# Side-chain swaps in a minibinder against a DUF7738 protein

The target is a DUF7738 domain-containing protein from Flavobacteriaceae, possibly just one domain of it: MNEKLLLKLSQLFIHKYVVHNQKKRMKRILFTLTLLLVISFSNAQKIEVDSTNILTYNGKKVTLDLTPDELKKVFGKPDRITLKHNIIWTYDKLGFMVYVKPETFKINNITINFKKESFDFSPKELFKGELIIYGSNITEFTNFIELKSIETNAKKRNMGNVYGIKSLKHSIWFFKSEKIKSELSGCEINLI

The starting binder is a 63-residue miniprotein: LNTSEAQHLFVFLRQKAKQIIFESPEITSEEPTKEQVIKAIEEAMRQAGSKKIAVQDLLDALF

Backbone model:
Amino acid sequence: MNEKLLLKLSQLFIHKYVVHNQKKRMKRILFTLTLLLVISFSNAQKIEVDSTNILTYNGKKVTLDLTPDELKKVFGKPDRITLKHNIIWTYDKLGFMVYVKPETFKINNITINFKKESFDFSPKELFKGELIIYGSNITEFTNFIELKSIETNAKKRNMGNVYGIKSLKHSIWFFKSEKIKSELSGCEINLI
Amino acid sequence: LNTSEAQHLFVFLRQKAKQIIFESPEITSEEPTKEQVIKAIEEAMRQAGSKKIAVQDLLDALF
């Protein structure tokens, strides 16, 4: 084996080693960027319906038996309250609303805005927190195909512009964006 | 929707129609038909005692 062949084989080994280490470095960079993205969302509100159908806001359970005072301890004081067909507690900087039944003063639903709505009772800001439904992170970029793939025995229904997932305790409705049909404008979690 | 009352009524009727669709024993498909959605909207309006919102506006939001 001559010296020129040995040099070529050595250069090929060095190139393969460098490319392998660049791929490992790129995987580390991508993992770090993914973690930083997750950390950037972690200081926001968290709304979750878990696999046992427990609804929580920032780890606090939200149930039909909560009084208005108990609900305010969970969600905080609303920025505005609207009293018409529904009682609507608006959280203008948090991008969600709590609907309360005027007949019983029990929670009806939580409505989350991913995109701006023109209703006078709508929050001034958008929801920037985490929405986790049956282990899936739901964002404005979640499409109906991804919603259909969520692992649950809850009943599913696609109405075209609204996708629904219903359990014994919750009816969860996802609204298609009118402007960007592949995206969500909001989510409504109804307590049954 | 031009008025605060109309906006509140629209959201209220939209909620009722969605509930009727989801609870309907006659809708066995995962994808209801346009006619089934229209019927649910009309039932929601009857239950609320109001026809102040156009069926087409609710249909465009749901279907």

The site consists mainly of target strands and loops. The binder's first helix runs across it, starting at the target's His85, Phe119, Asp120 and Phe121, passing Phe175 and Glu188, and ending near Trp173 and Lys166. The binder loop that follows lies along the target's Lys156, Arg157 and Asn158, while the end of the binder's third helix makes backbone hydrogen bonds with the target's Asn161.

All the structures here are computer models, and every effect on binding is a prediction calculated from them, with nothing measured. Each variant is built on the best design so far and compared with it.

## Ile27Thr

The predicted effect is strongly negative. Ile27, in the binder loop after the first helix, rests against the target's Arg157 and hydrogen-bonds to it through the backbone. Threonine keeps no lasting contact with the target. Further along the loop, the binder's Glu30 loses both its packing against Lys156 and its backbone bond with Asn158.

Threonine is branched like isoleucine but smaller and more polar, so it offers less to the hydrocarbon stretch of an arginine side chain. A reasonable inference is that Ile27 helps seat the whole loop, and it stays.

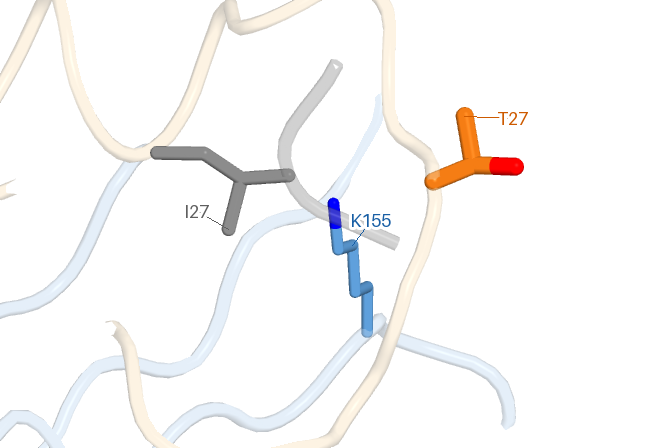
Ile27Thr near the target's Lys155, with the old binder laid onto the new pose, the old side chain in gray, the new one in orange and target residues in blue. Throughout, dashed lines are the polar contacts of just the one model drawn; the text follows the consensus of the predictions, so the two can differ.

## Leu62Tyr

This variant comes out far behind in the prediction. Leu62, at the end of the binder's third helix, bonds backbone to backbone with the target's Asn161. Tyrosine still makes a backbone hydrogen bond to that residue, though no longer of the backbone-to-backbone kind, and the binder's Glu30 comes away from Lys156.

Such modest changes don't fully explain so large a penalty. The bulky ring may fit poorly where the helix meets the target loop. Leu62 is retained.

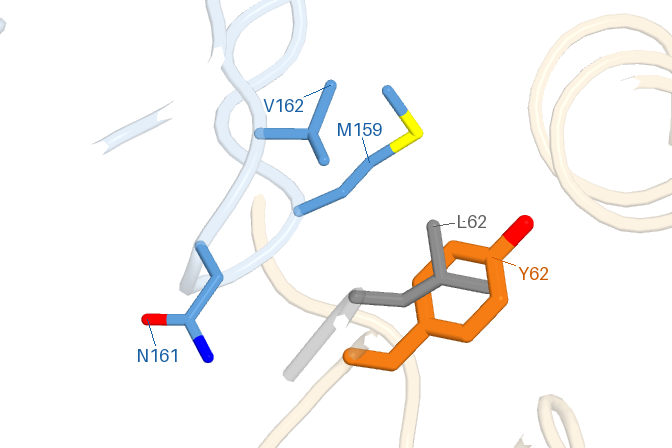
Leu62Tyr beside the target's Met159, Asn161 and Val162.

## Glu23Asp

The swap is predicted to be advantageous. At the end of the binder's first helix, Glu23 only grazes the target's Lys166, whereas aspartate forms a salt bridge with it.

The charge is the same, and the side chain is one methylene shorter. That probably puts the carboxylate at a better distance from the lysine, with less flexibility to give up on pairing. Asp23 becomes part of the best design so far.

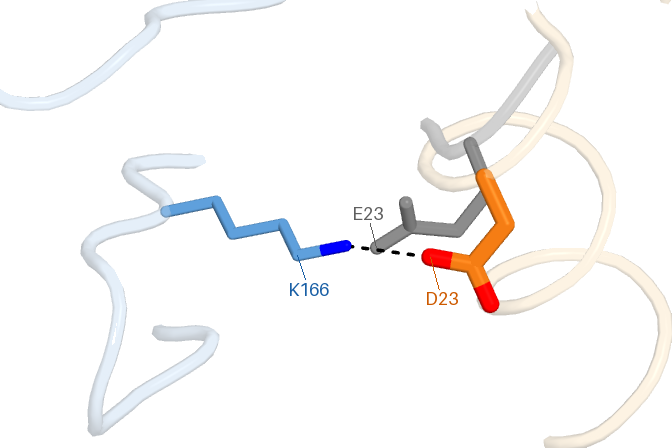
Glu23Asp and the target's Lys166.

## Phe10Ala and Leu62Tyr

Together these are predicted to be very damaging. Phe10, on the binder's first helix, lies against the target's Phe119, and alanine is too short to maintain that contact. Tyr62 now only brushes Met159 and Asn161, without the backbone bond that leucine makes.

The first helix also loses its bond from Gln7 to the target's Asp120, its packing of Arg14 on Phe175 and its salt bridge from Lys18 to Glu188. New backbone bonds to Arg157 evidently don't compensate. Since Leu62Tyr does badly alone, the cost of Phe10Ala is unknown. Neither swap is kept.

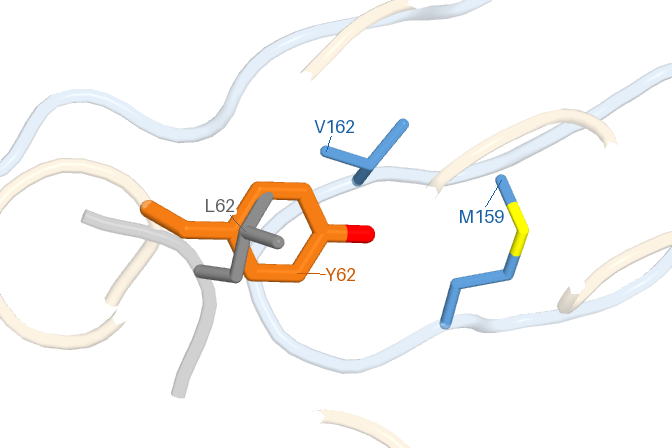
Leu62Tyr near the target's Met159 and Val162, with the old binder laid onto the new pose.

## Arg14Trp and Phe63Leu

The prediction hardly moves. Arg14, midway along the binder's first helix, lies on the target's Phe175, and tryptophan gives this up for a glancing touch on Val162. At the binder's C-terminus, Phe63 merely skims the target loop from Met159 to Asn161, and leucine has no persistent contact there.

Small gains and losses appear elsewhere: the binder's Lys18 picks up Val162, for example, while its Phe10 leaves Phe119. These may cancel out. The packing on Phe175 from position 14 seems dispensable in this combination, but with no net gain the design stays as it is.

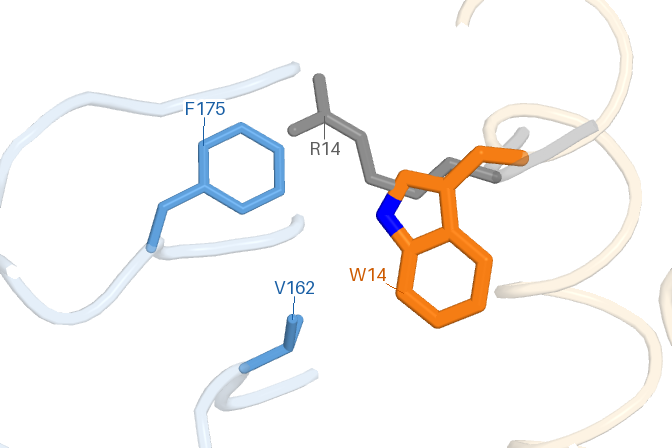
Arg14Trp with the target's Val162 and Phe175.

## Val11Ile and Phe22Met

Here the predicted effect is strongly positive. Both positions are on the binder's first helix. Val11 sits against an aromatic cluster made of the target's Tyr99, Phe119 and Phe121, and isoleucine meets the same residues with an extra carbon, which may fill the space more snugly.

Phe22 lies against the target's Arg157, Gly164, Lys166 and Trp173. Methionine keeps these partners, adds packing on Lys155 and Ile165, and makes a backbone hydrogen bond to Lys155. Its flexible, nonpolar chain plausibly follows this surface better than a rigid ring does.

A salt bridge between the binder's Glu5 and the target's Lys84 is lost along the way. The gain can't be divided between the two swaps, and both are carried forward.

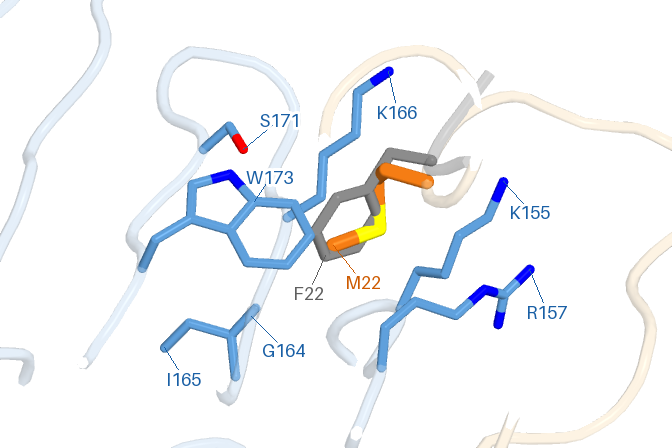
Phe22Met among the target's Lys155, Arg157, Gly164, Ile165, Lys166, Ser171 and Trp173.

## Met22Leu and Asp23Ser

The pair falls far behind in the prediction. Leucine at binder position 22 still touches the target's Lys166 and Trp173 and picks up Ser171, but it loses Lys155, Arg157, Gly164 and Ile165. Next door, serine has no charge to pair with Lys166, so the salt bridge disappears.

Leucine is shorter than methionine and branched, which suggests that being hydrophobic is not enough without the right reach and shape. Either swap could account for much of the loss, however. Met22 and Asp23 both remain.

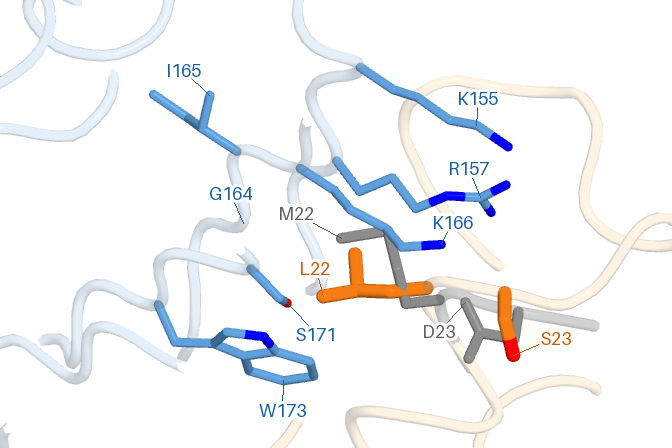
Met22Leu and Asp23Ser against the target's Lys155, Arg157, Gly164, Ile165, Lys166, Ser171 and Trp173.

## Glu30Leu and Phe63Leu

The predicted effect of this pair is negative. Glu30, in the binder loop, lies against the target's Lys156 and bonds through its backbone to Asn158. Leucine preserves both and adds packing on Lys148 and Arg157, although the binder's Pro32 slips off Arg157. Position 63 stays at the fringe of the interface with either residue.

Broader contact does not help here. These target neighbors are mostly positively charged, so an acid may suit them better than a hydrocarbon, but Glu30Leu is not tested alone. Both swaps are dropped.

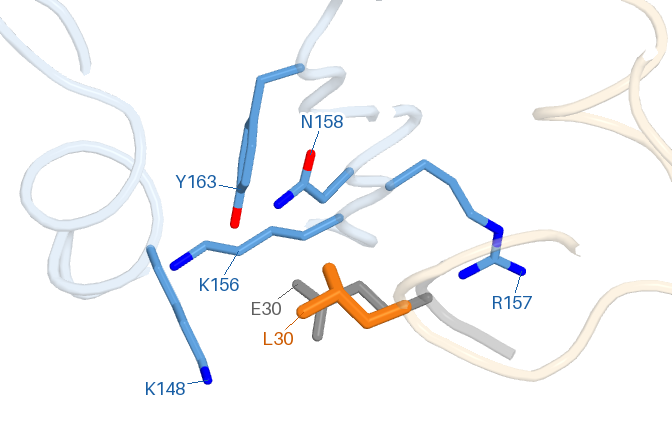
Glu30Leu with the target's Lys148, Lys156, Arg157, Asn158 and Tyr163.

## Met22Lys

This swap is predicted to be severely damaging. The binder's Met22 nestles between the target's Trp173, Ile165 and the side chains of Lys155, Arg157 and Lys166. With lysine in its place, the model finds no reliable way to position the binder, so there are no new contacts to interpret.

Lysine is long and flexible like methionine, but it would bring a positive charge into a partly nonpolar spot already ringed by positive charges. Repulsion and the cost of shedding water are likely reasons for the result. Methionine stays.

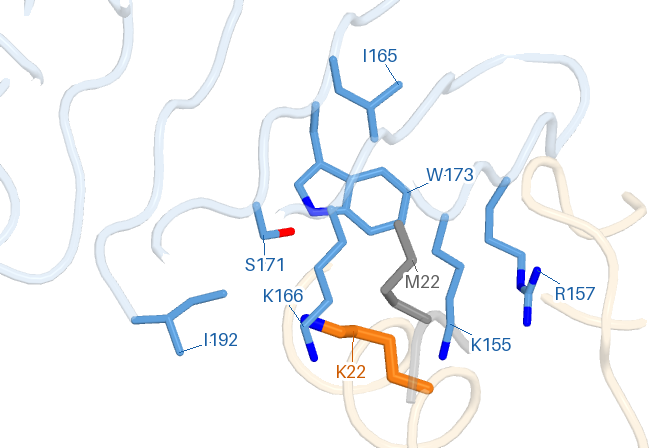
Met22Lys laid onto the earlier design's pose, with the target's Lys155, Arg157, Ile165, Lys166, Ser171, Trp173 and Ile192.

## Arg14Glu

The charge reversal comes out well behind in the prediction, with a large penalty. The binder's Arg14 lies on the target's Phe175, while glutamate finds no stable partner. Farther away, the binder's Met22 loses Lys155 and Ile165, and its Ser29 loses a backbone bond to Arg157.

Losing Phe175 is unlikely to be the whole story, because the Arg14Trp variant loses it too at no overall cost. The negative charge is the more probable problem, perhaps because the target's Glu188 lies along this stretch of the helix. Arg14 is kept.

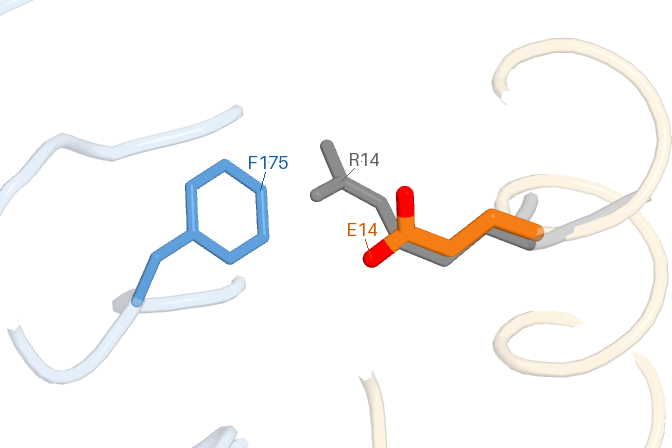
Arg14Glu and the target's Phe175.

## Ile11Phe and Glu31Gln

For these two, the predicted effect is heavily negative. Phenylalanine at binder position 11 touches the same Tyr99, Phe119 and Phe121 of the target as isoleucine does. In the binder loop, Gln31 settles against Asn158, which Glu31 only grazes. Elsewhere, the binder's Leu9 loses His85 and its Leu62 loses Met159, while Lys18 and Glu30 gain some packing.

The contacts alone don't explain the drop. A ring may be too large for a spot that accepts valine and isoleucine, but the lost charge at position 31 could also matter. Neither swap goes forward.

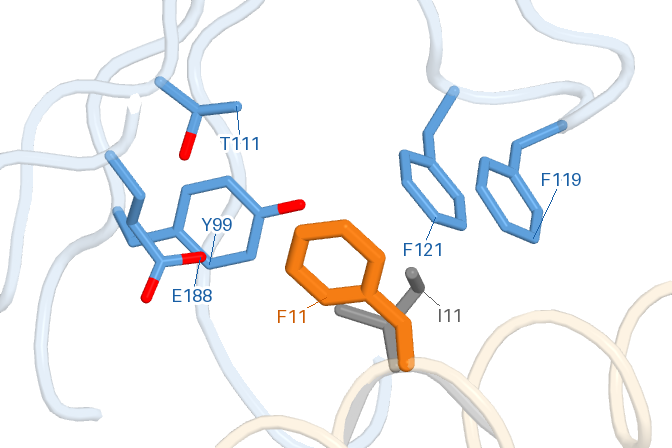
Ile11Phe among the target's Tyr99, Thr111, Phe119, Phe121 and Glu188.

## Glu5Lys and Phe12Gln

This combination is predicted to be damaging. Early in the binder's first helix, Glu5 hydrogen-bonds to the target's His85 and Phe12 rests against the same histidine. Neither replacement holds a contact with the target, and the binder's Leu9 leaves His85 as well.

The helix thus loses much of its hold on this target loop. Lys5 also puts a positive charge near the target's Lys84, which may be unfavorable. The variant can't separate the two effects, and it is set aside.

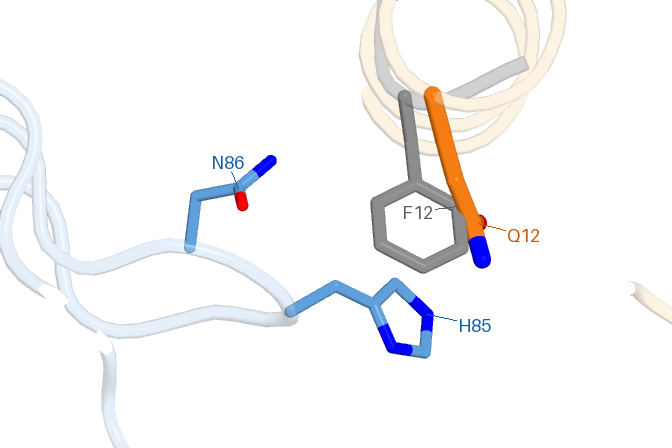
Phe12Gln beside the target's His85 and Asn86.

## Gln7Phe

The prediction puts this variant far behind. Gln7, near the start of the binder's first helix, hydrogen-bonds to the backbone of the target's Ser118 and Asp120 while lying against Phe119. Phenylalanine keeps the packing but cannot make those bonds. Its binder neighbors suffer too: His8 loses Thr82, Phe10 loses Phe119, and Ile11 loses Tyr99.

An aromatic surface might seem to invite another ring, but exposed backbone groups need polar partners. The glutamine amide probably holds this end of the helix in register, and it stays.

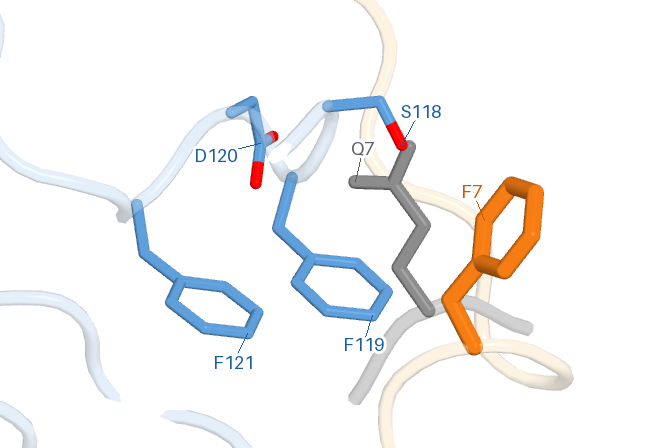
Gln7Phe against the target's Ser118, Phe119, Asp120 and Phe121.

## Lys18Leu and Phe63Met

This pair comes out ahead in the prediction. Lys18, on the binder's first helix, lies across the target's Trp173 and Phe175 and forms a salt bridge with Glu188. Leucine gives up the bridge, keeps both rings and adds Val162. The binder's Gln15 and Gln19 also close onto Trp173, though Phe10 leaves Phe119 and Met22 leaves Lys155.

A nonpolar side chain on this nonpolar patch may be worth more than the charge pair. Met63 remains as peripheral as Phe63, so the contacts point to Leu18, although no variant isolates it. Both swaps join the best design so far.

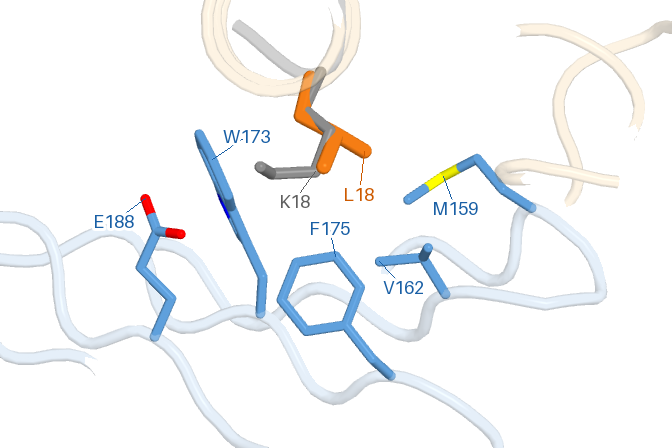
Lys18Leu with the target's Met159, Val162, Trp173, Phe175 and Glu188.

## Phe12Gly and Leu18Val

The two swaps are predicted to be tolerated, with no real gain or loss. Glycine removes the binder's contact from position 12 to the target's His85, and Gln15 loses a hydrogen bond to Asn86. Valine at position 18 stays on Val162 and Trp173 while exchanging Phe175 for Met159.

The patch under position 18 appears to accept more than one aliphatic shape. Phe12's ring looks dispensable too, which shifts suspicion toward Glu5Lys in the earlier pair without proving it responsible. The best design so far is unchanged.

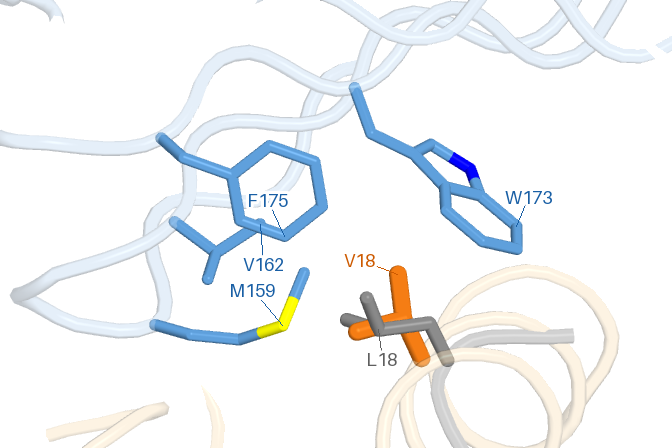
Leu18Val among the target's Met159, Val162, Trp173 and Phe175.

## Phe12His and Ser24Asp

The predicted effect is essentially neutral. Histidine at binder position 12 rests on the target's His85 much as phenylalanine does. Ser24, at the start of the binder loop, hydrogen-bonds to Arg157 through its backbone, and aspartate does the same.

An acid near an arginine might be expected to help, but no salt bridge appears, and a backbone bond can survive a change of side chain. Neither swap is adopted.

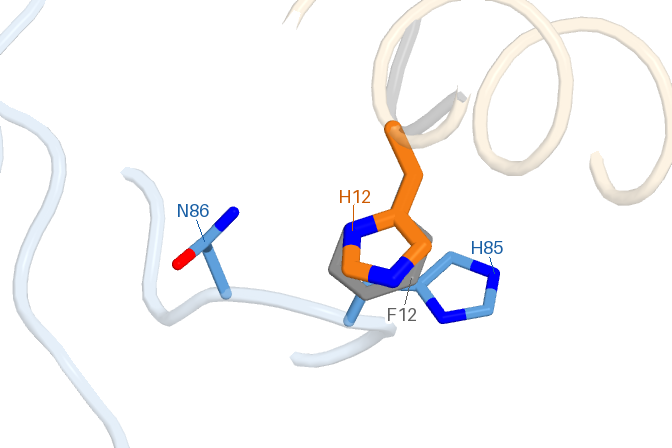
Phe12His next to the target's His85 and Asn86.

## Ala6Asp and Ser24Asp

This variant comes out level in the prediction. Position 6, on the binder's first helix, has no lasting target contact as either alanine or aspartate. Asp24 again keeps the backbone bond to Arg157, while the binder's Gln7 loses its bond to Ser118 but not the one to Asp120.

Extra negative charge seems to do little when it has no direct partner. Ala6 and Ser24 stay.

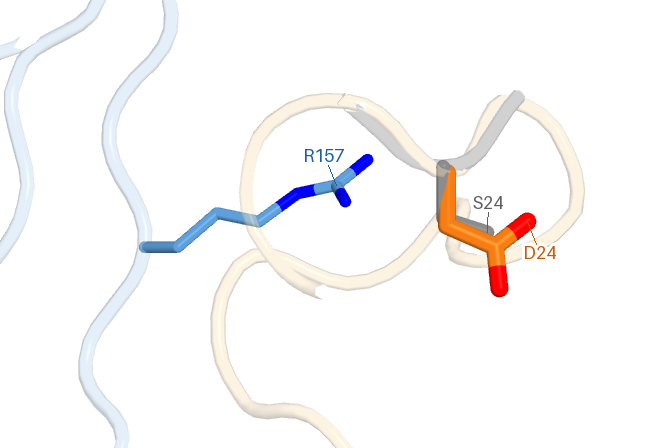
Ser24Asp and the target's Arg157.

## Phe12His

On its own, the swap is predicted to be tolerated but no better. The binder's His12 maintains the ring contact with the target's His85, and Gln15 loses its hydrogen bond to Asn86 at no evident cost.

Together with the glycine variant, this suggests that position 12 is fairly permissive. Phe12 remains.

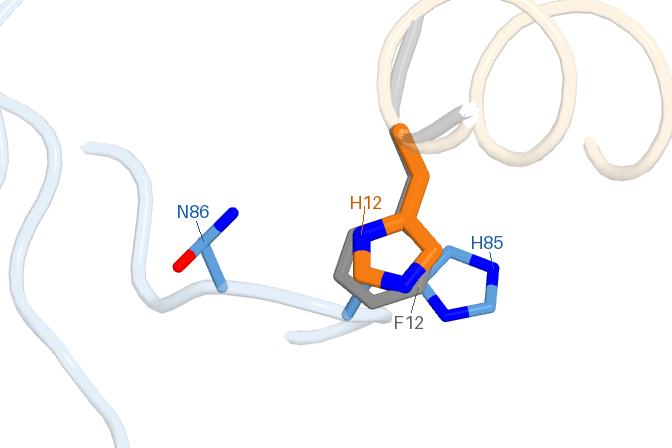
Phe12His alongside the target's His85 and Asn86.

## The resulting design

The best design overall carries Val11Ile, Lys18Leu, Phe22Met, Glu23Asp and Phe63Met. It comes out far ahead of the start in the prediction, and its interface is modelled with confidence.

Its sequence is: LNTSEAQHLFIFLRQKALQIIMDSPEITSEEPTKEQVIKAIEEAMRQAGSKKIAVQDLLDALM

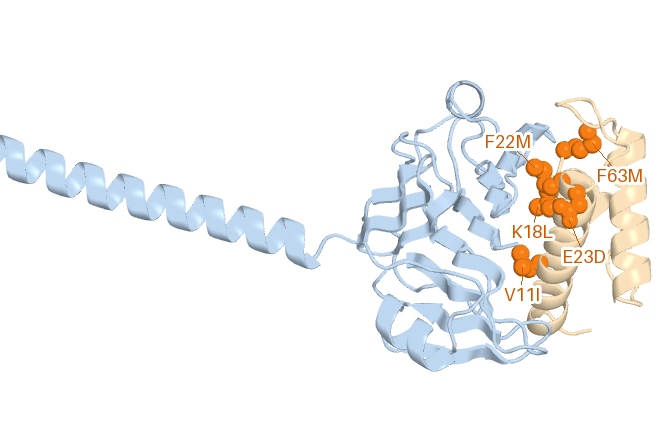
The whole final complex, with the target in pale blue, the binder in pale orange and the side chains that differ from the start as orange spheres.

## What this target wants from a binder

The predictions favor a helix that lays well-fitted nonpolar side chains on the target's aromatic patches. That means isoleucine at binder position 11 against Phe119 and Phe121, leucine or valine at 18 against Val162 and Trp173, and methionine at 22 between Trp173 and Arg157. These preferences come largely from paired swaps, so the individual contributions are uncertain.

Around that core, they favor Gln7 bonding to the target backbone at Asp120 and a short acid at 23 pairing with Lys166. Ile27 appears to hold the binder loop on Arg157, and Leu62 suits the backbone contact with Asn161. Glu30 is worth keeping, as it pairs with the target's Lys148 in the final model. Positions 6, 12, 24 and 63 seem to allow more freedom.

The clearest things to avoid, according to the predictions, are lysine at 22, glutamate at 14, threonine at 27, and aromatic replacements for Gln7 or Leu62. Phenylalanine at 11, lysine at 5 and leucine at 22 or 30 are also suspect, though each appears only alongside another swap.